Ranking nanobody variants against AlaX-S

The target is AlaX-S, an alanyl-tRNA editing protein from Pyrococcus horikoshii. The site in question spans helices, strands and loops, and mixes charged side chains with aromatic and other nonpolar ones.

Target sequence: MYSIEVRTHSALHVVKGAVVKVLGSEAKWTYSTYVKGNKGVLIVKFDRKPSDEEIREIERLANEKVKENAPIKIYELPREEAEKMFGEDMYDLFPVPEDVRILKVVVIEDWNVNACNKEHTKTTGEIGPIKIRKVRFRKSKGLLEIHFELLELENPS

The binder is a 118-residue nanobody (VHH) that starts as: EVQLLESGGGEVQPGGSLRLSCAASGFTVSFKYLHWYRQAPGKQREWVSTITLTGFTNYAESVKGRFTISRDNAKNTLYLQMSSLRAEDTAVYYCALILDPDPENGVWGQGTLVTVKP

Backbone model:
């Protein structure tokens, strides 16, 4: 139904929500993201490498959100109204250009809100299982890289 | 059932302070988009302040620097600390849980009246 890259891109939102819940609001500022096939990279500003326990908890929470099969809602809003409602939660570190006056805001309730104009799955369950493969902390830049991939879905037959 | 109940309103002199409370039930205040609005007699309801999912706070220009929104997860309560109050702050103050951009789809309290007397 959804392409692997649409599913992987949707997973960035789920992983980001888990990162902020485990590491706190200091990890809120996304520096960049990357998706190729079933592999994704989330890069956020942060001041340390997470412990192995924190990394396991991020993965566990991300997969619990997938199992929840929560709605992924998209709102098209005038920029001023989106900013009033969601504040800076919906932004990454680098600003959306000022000439963009209508934002598509992707919402996973109680989890993640981001302005994003890419296609997403309709629910978190459609993403499938997530595995964190590598975590890298770039101390000189204050950047935390979370490399994940989507696992294959198991068929009942 | 999801409910919000405001309290802490009253009469105050210009320059005075009040703290409004909004007790939440049926949900936890953590990781929510929670808002304060106000409505003066004969005027449209206006946005006052928001606390976001990750804890950013935003304020209407008319109250910036004078009002502070916060939440207490242990008490499941949203607050609005108001200081340097002015006559134009007189209004019924509402807390709201709004995630849908249409505010009619939000959950609203019944309001608490703040009167700033000359």
């Amino acid at each position: 139904m959804y392409s692997i890259e649409v599913r992987t891109h949707s997973a960035l939102h789920v992983v980001k929500g888990a990162v902020v819940k485990v590491l706190g609001s200091e990890a809120k500022w996304t520096y960049s993201t990357y998706v190729k096939g079933n592999k994704g990279v989330l890069i956020v500003k942060f001041d340390r490498k997470p412990s192995d326990e924190e990394i396991r908890e991020i993965e566990r929470l991300a997969n619990e959100k997938v199992k929840e099969n929560a709605p992924i809602k998209i709102y098209e809003l005038p920029r001023e109204e989106a900013e009033k409602m969601f504040g800076e939660d919906m932004y990454d570190l680098f600003p959306v250009p000022e000439d963009v006056r209508i934002l598509k805001v992707v919402v996973i309730e109680d989890w993640n809100v981001n302005a994003c104009n890419k296609e997403h799955t309709k629910t978190t369950g459609e993403i499938g299982p997530i595995k964190i493969r590598k975590v890298r902390f770039r101390k000189s830049k204050g950047l935390l890289e979370i490399h994940f991939e989507l696992l294959e879905l198991e068929n009942p037959s | 059932e999801v409910q919000l109940l405001e309290s802490g309103g009253g009469e105050v002199q210009p320059g005075g302070s009040l703290r409004l409370s909004c007790a939440a039930s049926g949900f936890t205040v953590s990781f929510k988009y929670l808002h304060w609005y106000r409505q003066a007699p004969g005027k449209q309801r206006e946005w006052v302040s928001t606390i976001t999912l990750t804890g950013f706070t935003n304020y209407a220009e008319s109250v910036k620097g004078r009002f502070t929104i916060s939440r207490d997860n242990a008490k499941n309560t949203l607050y609005l600390q108001m200081s340097s109050l002015r006559a134009e702050d007189t209004a019924v103050y509402y807390c709201a849980l709004i995630l849908d951009p249409d505010p009619e789809n939000g959950v609203w309290g019944q309001g608490t009246l703040v009167t700033v007397k000359p």

Residues are numbered sequentially along each chain, not by an antibody scheme. All structures and binding outcomes here are computed predictions, not measurements. Each candidate is made from the parent, the best design so far, and compared with it.

How should the candidate with I98L and N105G be ranked against the parent in binding the target?

Prediction: Below the parent. In the binder's CDR3, Ile98 rests against target Met85, while Asn105 has no lasting contact. With both replacements, the nanobody cannot be placed reliably on the target. Leucine branches differently and may fit Met85 less well, but this pair does not separate the two effects. Neither is kept.

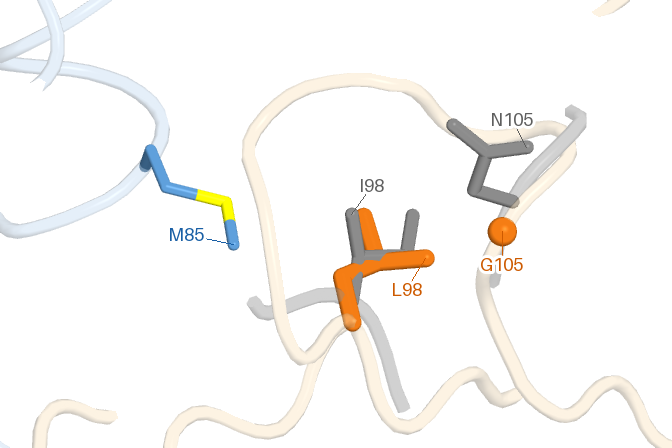
Close-up of I98L and N105G with target Met85, showing old side chains in gray, new ones in orange and target residues in blue. In every panel, a dashed line is a polar contact in that particular model; the text follows the consensus of the predictions, so the two can differ.

Is the combination of F31N and F56S affinity-enhancing, affinity-reducing or affinity-neutral?

Prediction: Affinity-enhancing, by a large margin. In CDR1, Phe31 lies against target Lys21, whereas Asn31 only brushes Lys21 and Asp110. In CDR2, Phe56 leans on target Lys28, Trp29 and Glu88; Ser56 stays against Glu88 and hydrogen-bonds to both it and Lys28. Elsewhere, binder Lys32 gains a salt bridge to target Glu109, and binder Thr50 and Thr54 gain hydrogen bonds to the target's Lys84 backbone and Lys28, respectively. Small polar groups plausibly suit these charged patches better than phenyl rings, though neither replacement can be credited alone. This candidate becomes the parent.

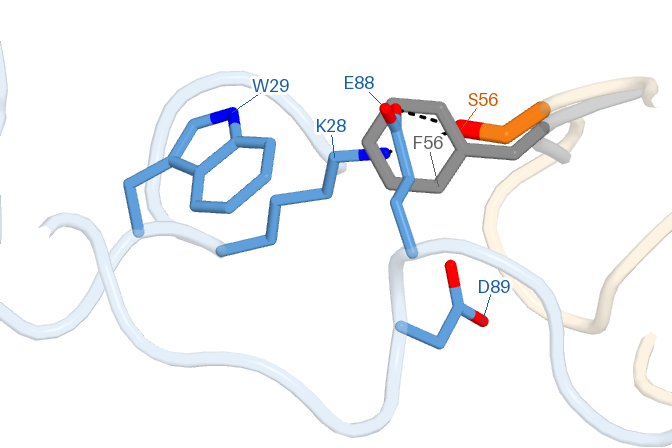
Close-up of F56S with target Lys28, Trp29, Glu88 and Asp89.

Is D100T likely to strengthen binding?

Prediction: No, it is probably neutral. Asp100 in CDR3 sits against target Tyr75, while Thr100 grazes Tyr75 and Met85. Binder Lys32 loses its salt bridge to target Glu109. Neither that bridge nor the charge at position 100 appears essential, and the parent stays.

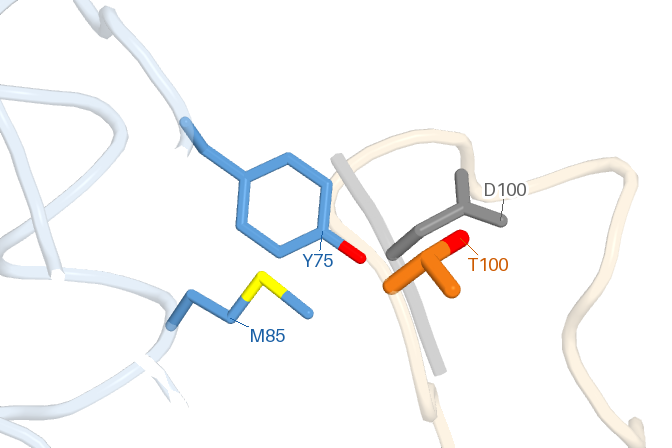
Close-up of D100T with target Tyr75 and Met85.

How is binding affected by P101W?

Prediction: Hardly at all. Pro101 in CDR3 meets target Tyr75 and Leu77; the larger tryptophan lies across Leu77, Glu81 and Met85. Binder Asp100 gains a salt bridge to target Lys73 and a hydrogen bond to Tyr75, while binder Lys32 loses its bridge to Glu109. These gains and losses may cancel. The replacement is not kept.

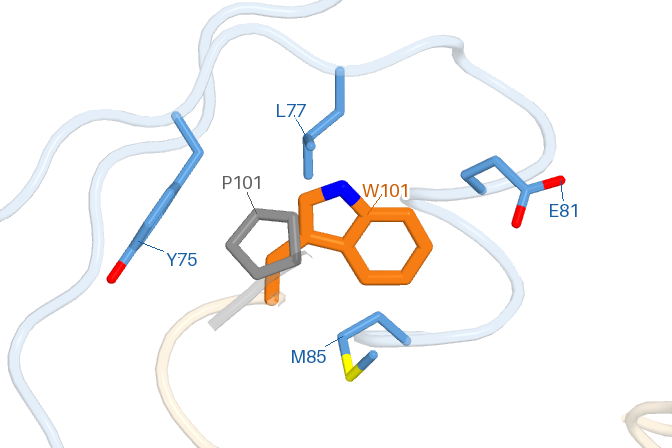
Close-up of P101W with target Tyr75, Leu77, Glu81 and Met85.

What change in predicted affinity results from L53R with D100T?

Prediction: Affinity falls. Leu53 in CDR2 nestles against target Asp110 and Trp111. Arg53 keeps the backbone hydrogen bond to target Asp89 and the Trp111 contact, even bonding to Trp111's backbone, but brings a positive charge near target Lys21. Binder Lys32 loses its Glu109 bridge and its packing against Asp110. Thr100 touches target Tyr75 as aspartate does. Since D100T alone looks neutral, arginine is the likelier cause, perhaps through charge repulsion. The parent stays.

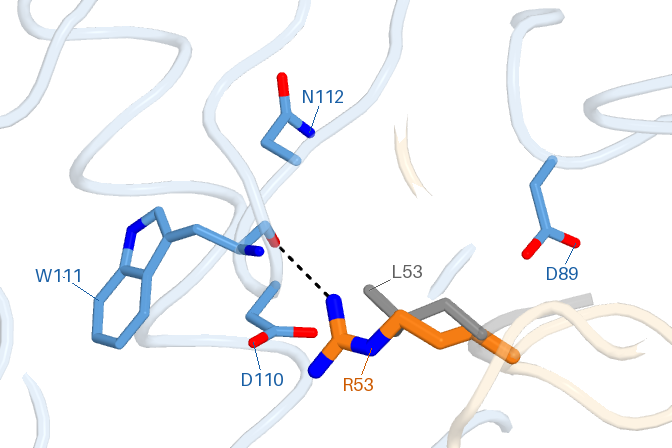
Close-up of L53R with target Asp89, Asp110, Trp111 and Asn112.

Would the candidate with H35I and T54Y outcompete the parent for the target?

Prediction: Plausibly not; they look evenly matched. His35 in CDR1 presses on target Met85, while Ile35 only skims Lys84 and Met85. In CDR2, Tyr54 gives up threonine's side-chain hydrogen bonds to target Lys28 and Asp89, but keeps the backbone bond to Asp89, reaches Val20 and hydrogen-bonds to Asn112. The new contacts may offset the lost ones. Neither replacement is carried forward.

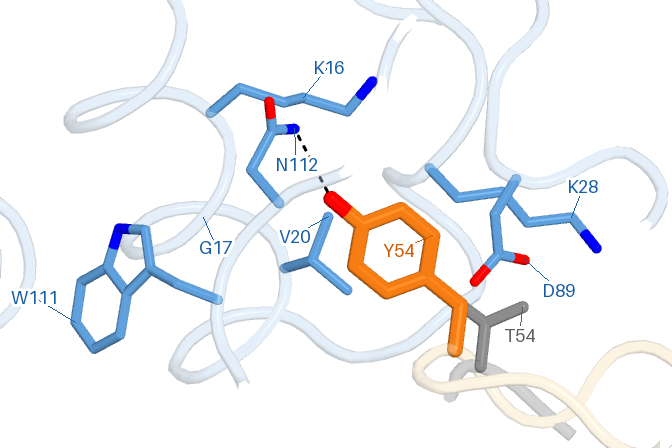
Close-up of T54Y with target residues including Val20, Lys28, Asp89 and Asn112.

How should the T50Q candidate be ranked against the parent?

Prediction: Far below it. Thr50 in CDR2 hydrogen-bonds to the backbone of target Lys84, in a helix. With glutamine, no dependable bound arrangement emerges, so there are no new contacts to inspect. Its longer side chain may not fit where a short hydroxyl-bearing one does. Thr50 stays.

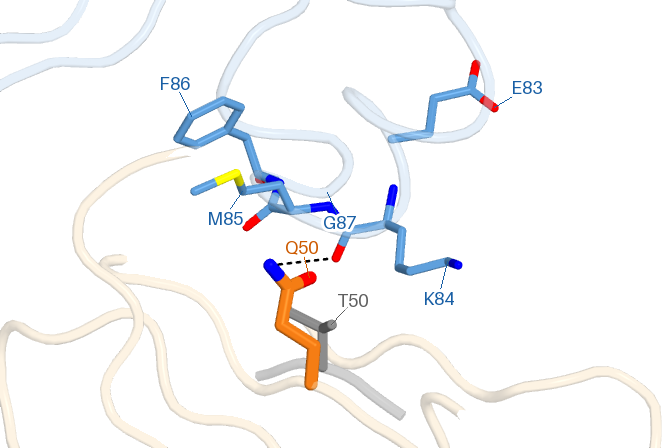
Close-up of T50Q with target Glu83, Lys84, Met85, Phe86 and Gly87.

Is N105G on its own affinity-enhancing, affinity-reducing or affinity-neutral?

Prediction: Affinity-neutral. Neither residue at this CDR3 position holds a contact with the target, although binder Lys32 loses its bridge to target Glu109. This points to I98L as the harmful half of the first candidate, with the caveat that the parent differs. N105G is not kept.

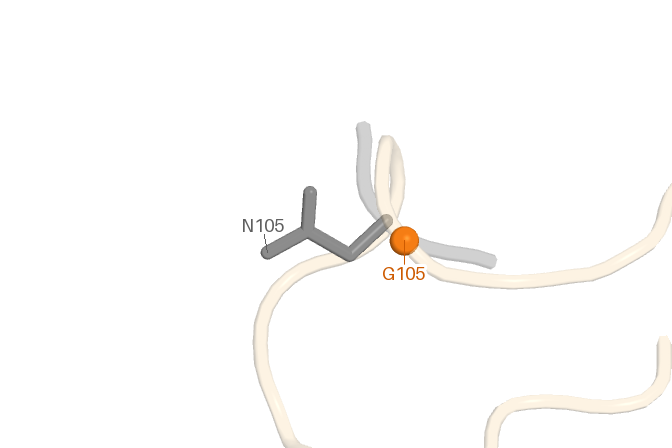
Close-up of N105G, with no target residue near enough to draw.

Is L99T likely to strengthen binding?

Prediction: Yes, though only slightly. Leu99 in CDR3 makes glancing contact with target Tyr75, Met85 and Glu109. Thr99 does the same and also brushes Phe86. A smaller, more polar residue may sit more comfortably here, but the contacts offer little explanation. L99T joins F31N and F56S in the parent.

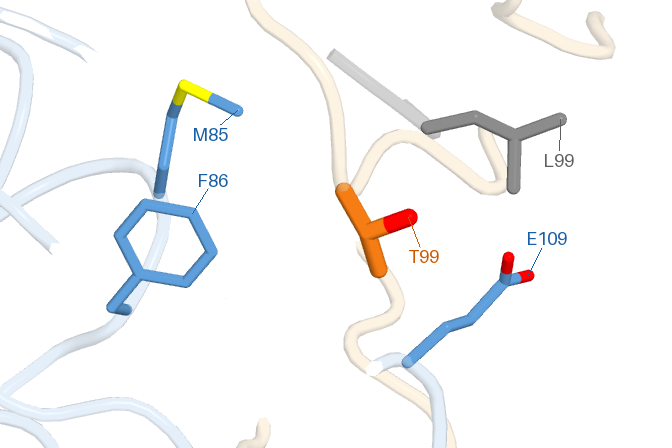
Close-up of L99T with target Met85, Phe86 and Glu109.

How is binding affected by T52N with T99W?

Prediction: Negatively, and severely. Thr52 in CDR2 lies against target Asp89 and hydrogen-bonds to it, while binder Thr99 touches the target only lightly. The candidate has no trustworthy modeled placement. Asparagine may spoil the Asp89 bond, tryptophan may crowd the interface, or both. The parent stays.

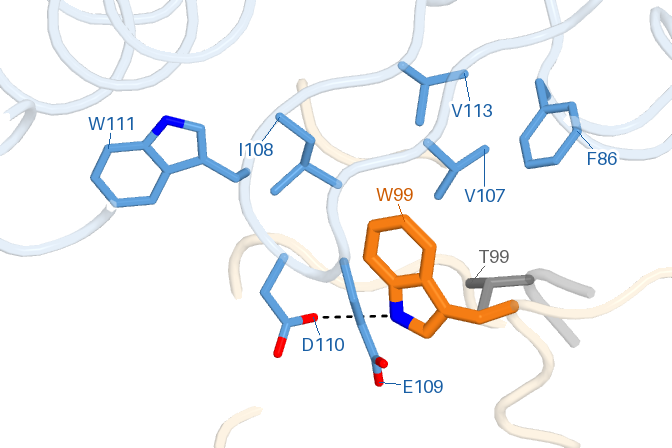
Close-up of T99W with target residues including Phe86, Glu109, Trp111 and Val113.

What change in predicted affinity results from Y33V?

Prediction: Affinity falls sharply. Tyr33 in CDR1 fits against target Phe86, Asp89 and Val113 and hydrogen-bonds to Asp89. Valine, with neither ring nor hydroxyl, merely grazes target Met85. Binder Leu53 also loses its backbone bond to Asp89 and its contact with Trp111, while binder Thr54 picks up target Ser25. Tyrosine seems both to grip the target and to help seat CDR2, and it is retained.

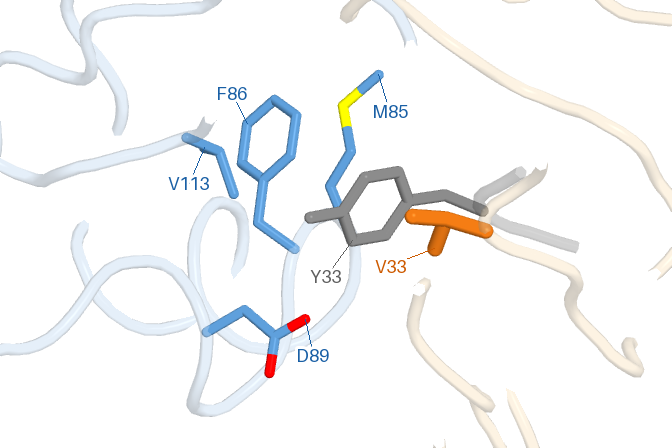
Close-up of Y33V with target Met85, Phe86, Asp89 and Val113.

Would the candidate with L53M and P101L outcompete the parent?

Prediction: No, plausibly it would lose. Met53 in CDR2 preserves leucine's contacts with target Asp89, Asp110 and Trp111. Leu101 in CDR3 preserves proline's with target Tyr75, Leu77 and Met85, and adds Phe86. The contacts do not explain the decline. Both new residues are more flexible, which might carry a cost, but neither can be singled out and neither is kept.

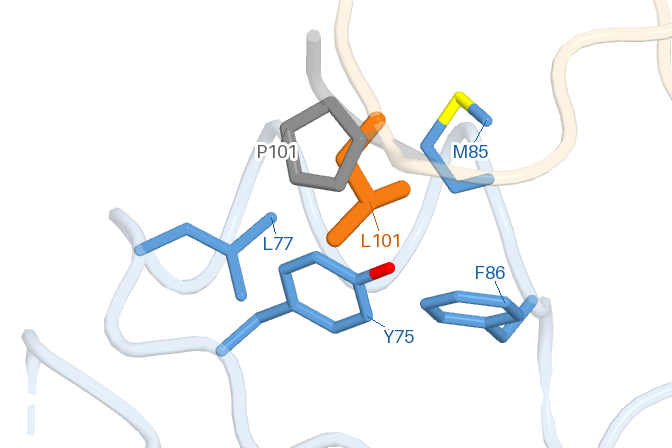
Close-up of P101L with target Tyr75, Leu77, Met85 and Phe86.

How should the D100G candidate be ranked against the parent?

Prediction: Slightly above it. In this parent, Asp100 only skims target Lys73, Tyr75 and Met85. Glycine skims the last two, and binder Pro101 loses contact with target Leu77, so no added contact accounts for the gain. Because threonine here looks neutral in an earlier parent, glycine's small size or backbone freedom may matter more than removing the charge. D100G is carried forward.

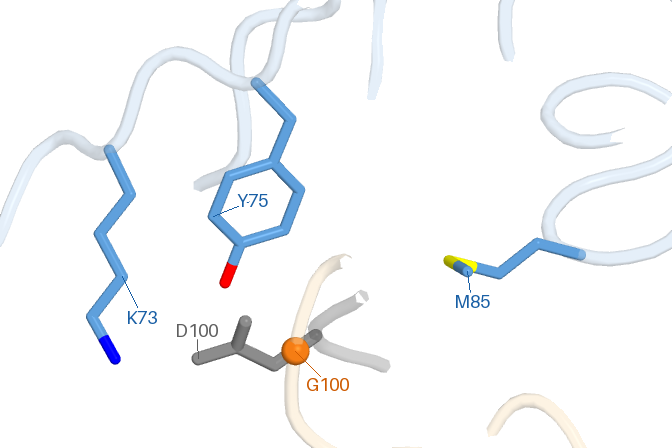
Close-up of D100G with target Lys73, Tyr75 and Met85.

Is N58K affinity-enhancing, affinity-reducing or affinity-neutral?

Prediction: Affinity-reducing. Asn58 in CDR2 hydrogen-bonds to the backbone of target Glu83. Lysine rests against Glu83 but forms no salt bridge, despite the opposite charges. Binder Asn31, Leu53 and Ile98 also lose contacts with target Lys21, Trp111 and Met85, respectively. A new backbone bond from binder Thr99 to target Tyr75 apparently does not compensate. Asn58 stays.

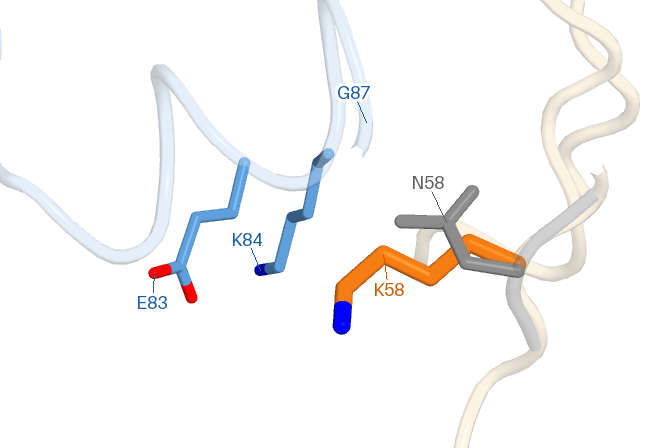
Close-up of N58K with target Glu83, Lys84 and Gly87.

Is N31D with S56F likely to strengthen binding?

Prediction: No, it probably weakens it greatly. In CDR1, Asp31 turns asparagine's hydrogen bond with target Lys21 into a salt bridge, but places a negative charge against target Asp110. In CDR2, Phe56 lies on target Gly87 and Glu88 without serine's hydrogen bonds to Lys28 and Glu88. Despite some new contacts elsewhere, binder Thr54 loses its bond to Lys28, and binder Leu53 parts from Asp110 and Trp111. This fits a preference for serine at position 56, although that replacement is never tested alone. The parent stays.

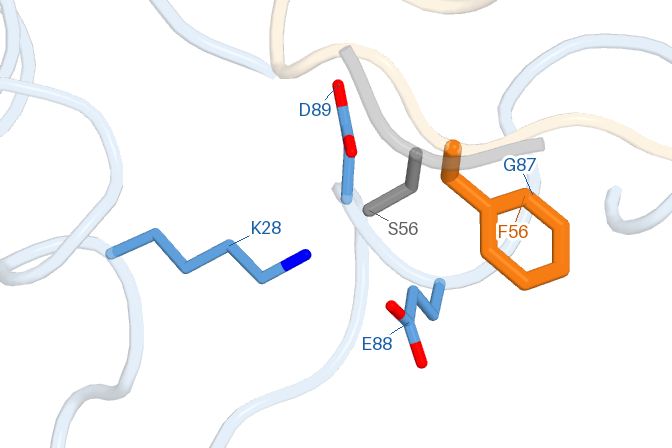
Close-up of S56F with target Lys28, Gly87, Glu88 and Asp89.

The best design overall carries F31N, F56S, L99T and D100G. It ranks far above the start in predicted binding, and its interface is modeled with confidence.

Final sequence: EVQLLESGGGEVQPGGSLRLSCAASGFTVSNKYLHWYRQAPGKQREWVSTITLTGSTNYAESVKGRFTISRDNAKNTLYLQMSSLRAEDTAVYYCALITGPDPENGVWGQGTLVTVKP

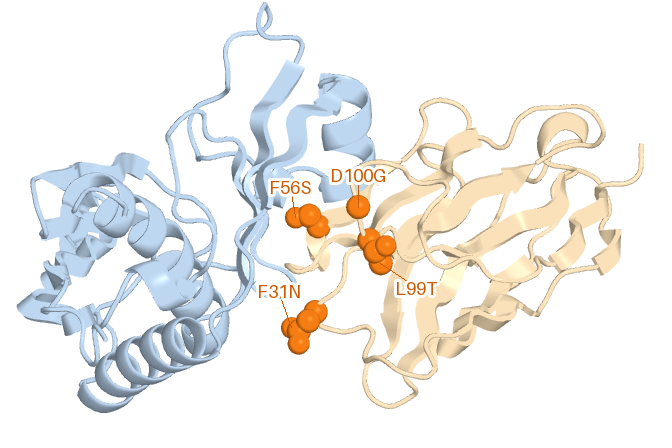
The whole final complex, with the target in pale blue, the binder in pale orange and the side chains that differ from the start as orange spheres.

The predictions favor a binder centered on target Asp89, which is hydrogen-bonded by binder Tyr33, Thr52 and Thr54 and the backbone of Leu53. Position 33 appears to need a large ring with a hydroxyl, and position 53 does best with leucine against target Trp111. Short polar side chains suit much of CDR2: Thr50 and Asn58 bond to the target's helical backbone, and Ser56 to its Lys28 and Glu88. In CDR1, Asn31 and Lys32 complement target Lys21 and Asp110. In CDR3, the models favor Ile98 against target Met85 and Pro101 against Tyr75, with slight gains from small residues at 99 and 100.

The predictions argue against shrinking Tyr33 to valine, lengthening Thr50 to glutamine, or adding positive charge at 53 or 58. Less certainly, since the evidence comes from paired replacements, they disfavor phenylalanine at 56, leucine at 98, T52N with T99W, and L53M with P101L. An added contact or salt bridge is not enough on its own to raise predicted affinity.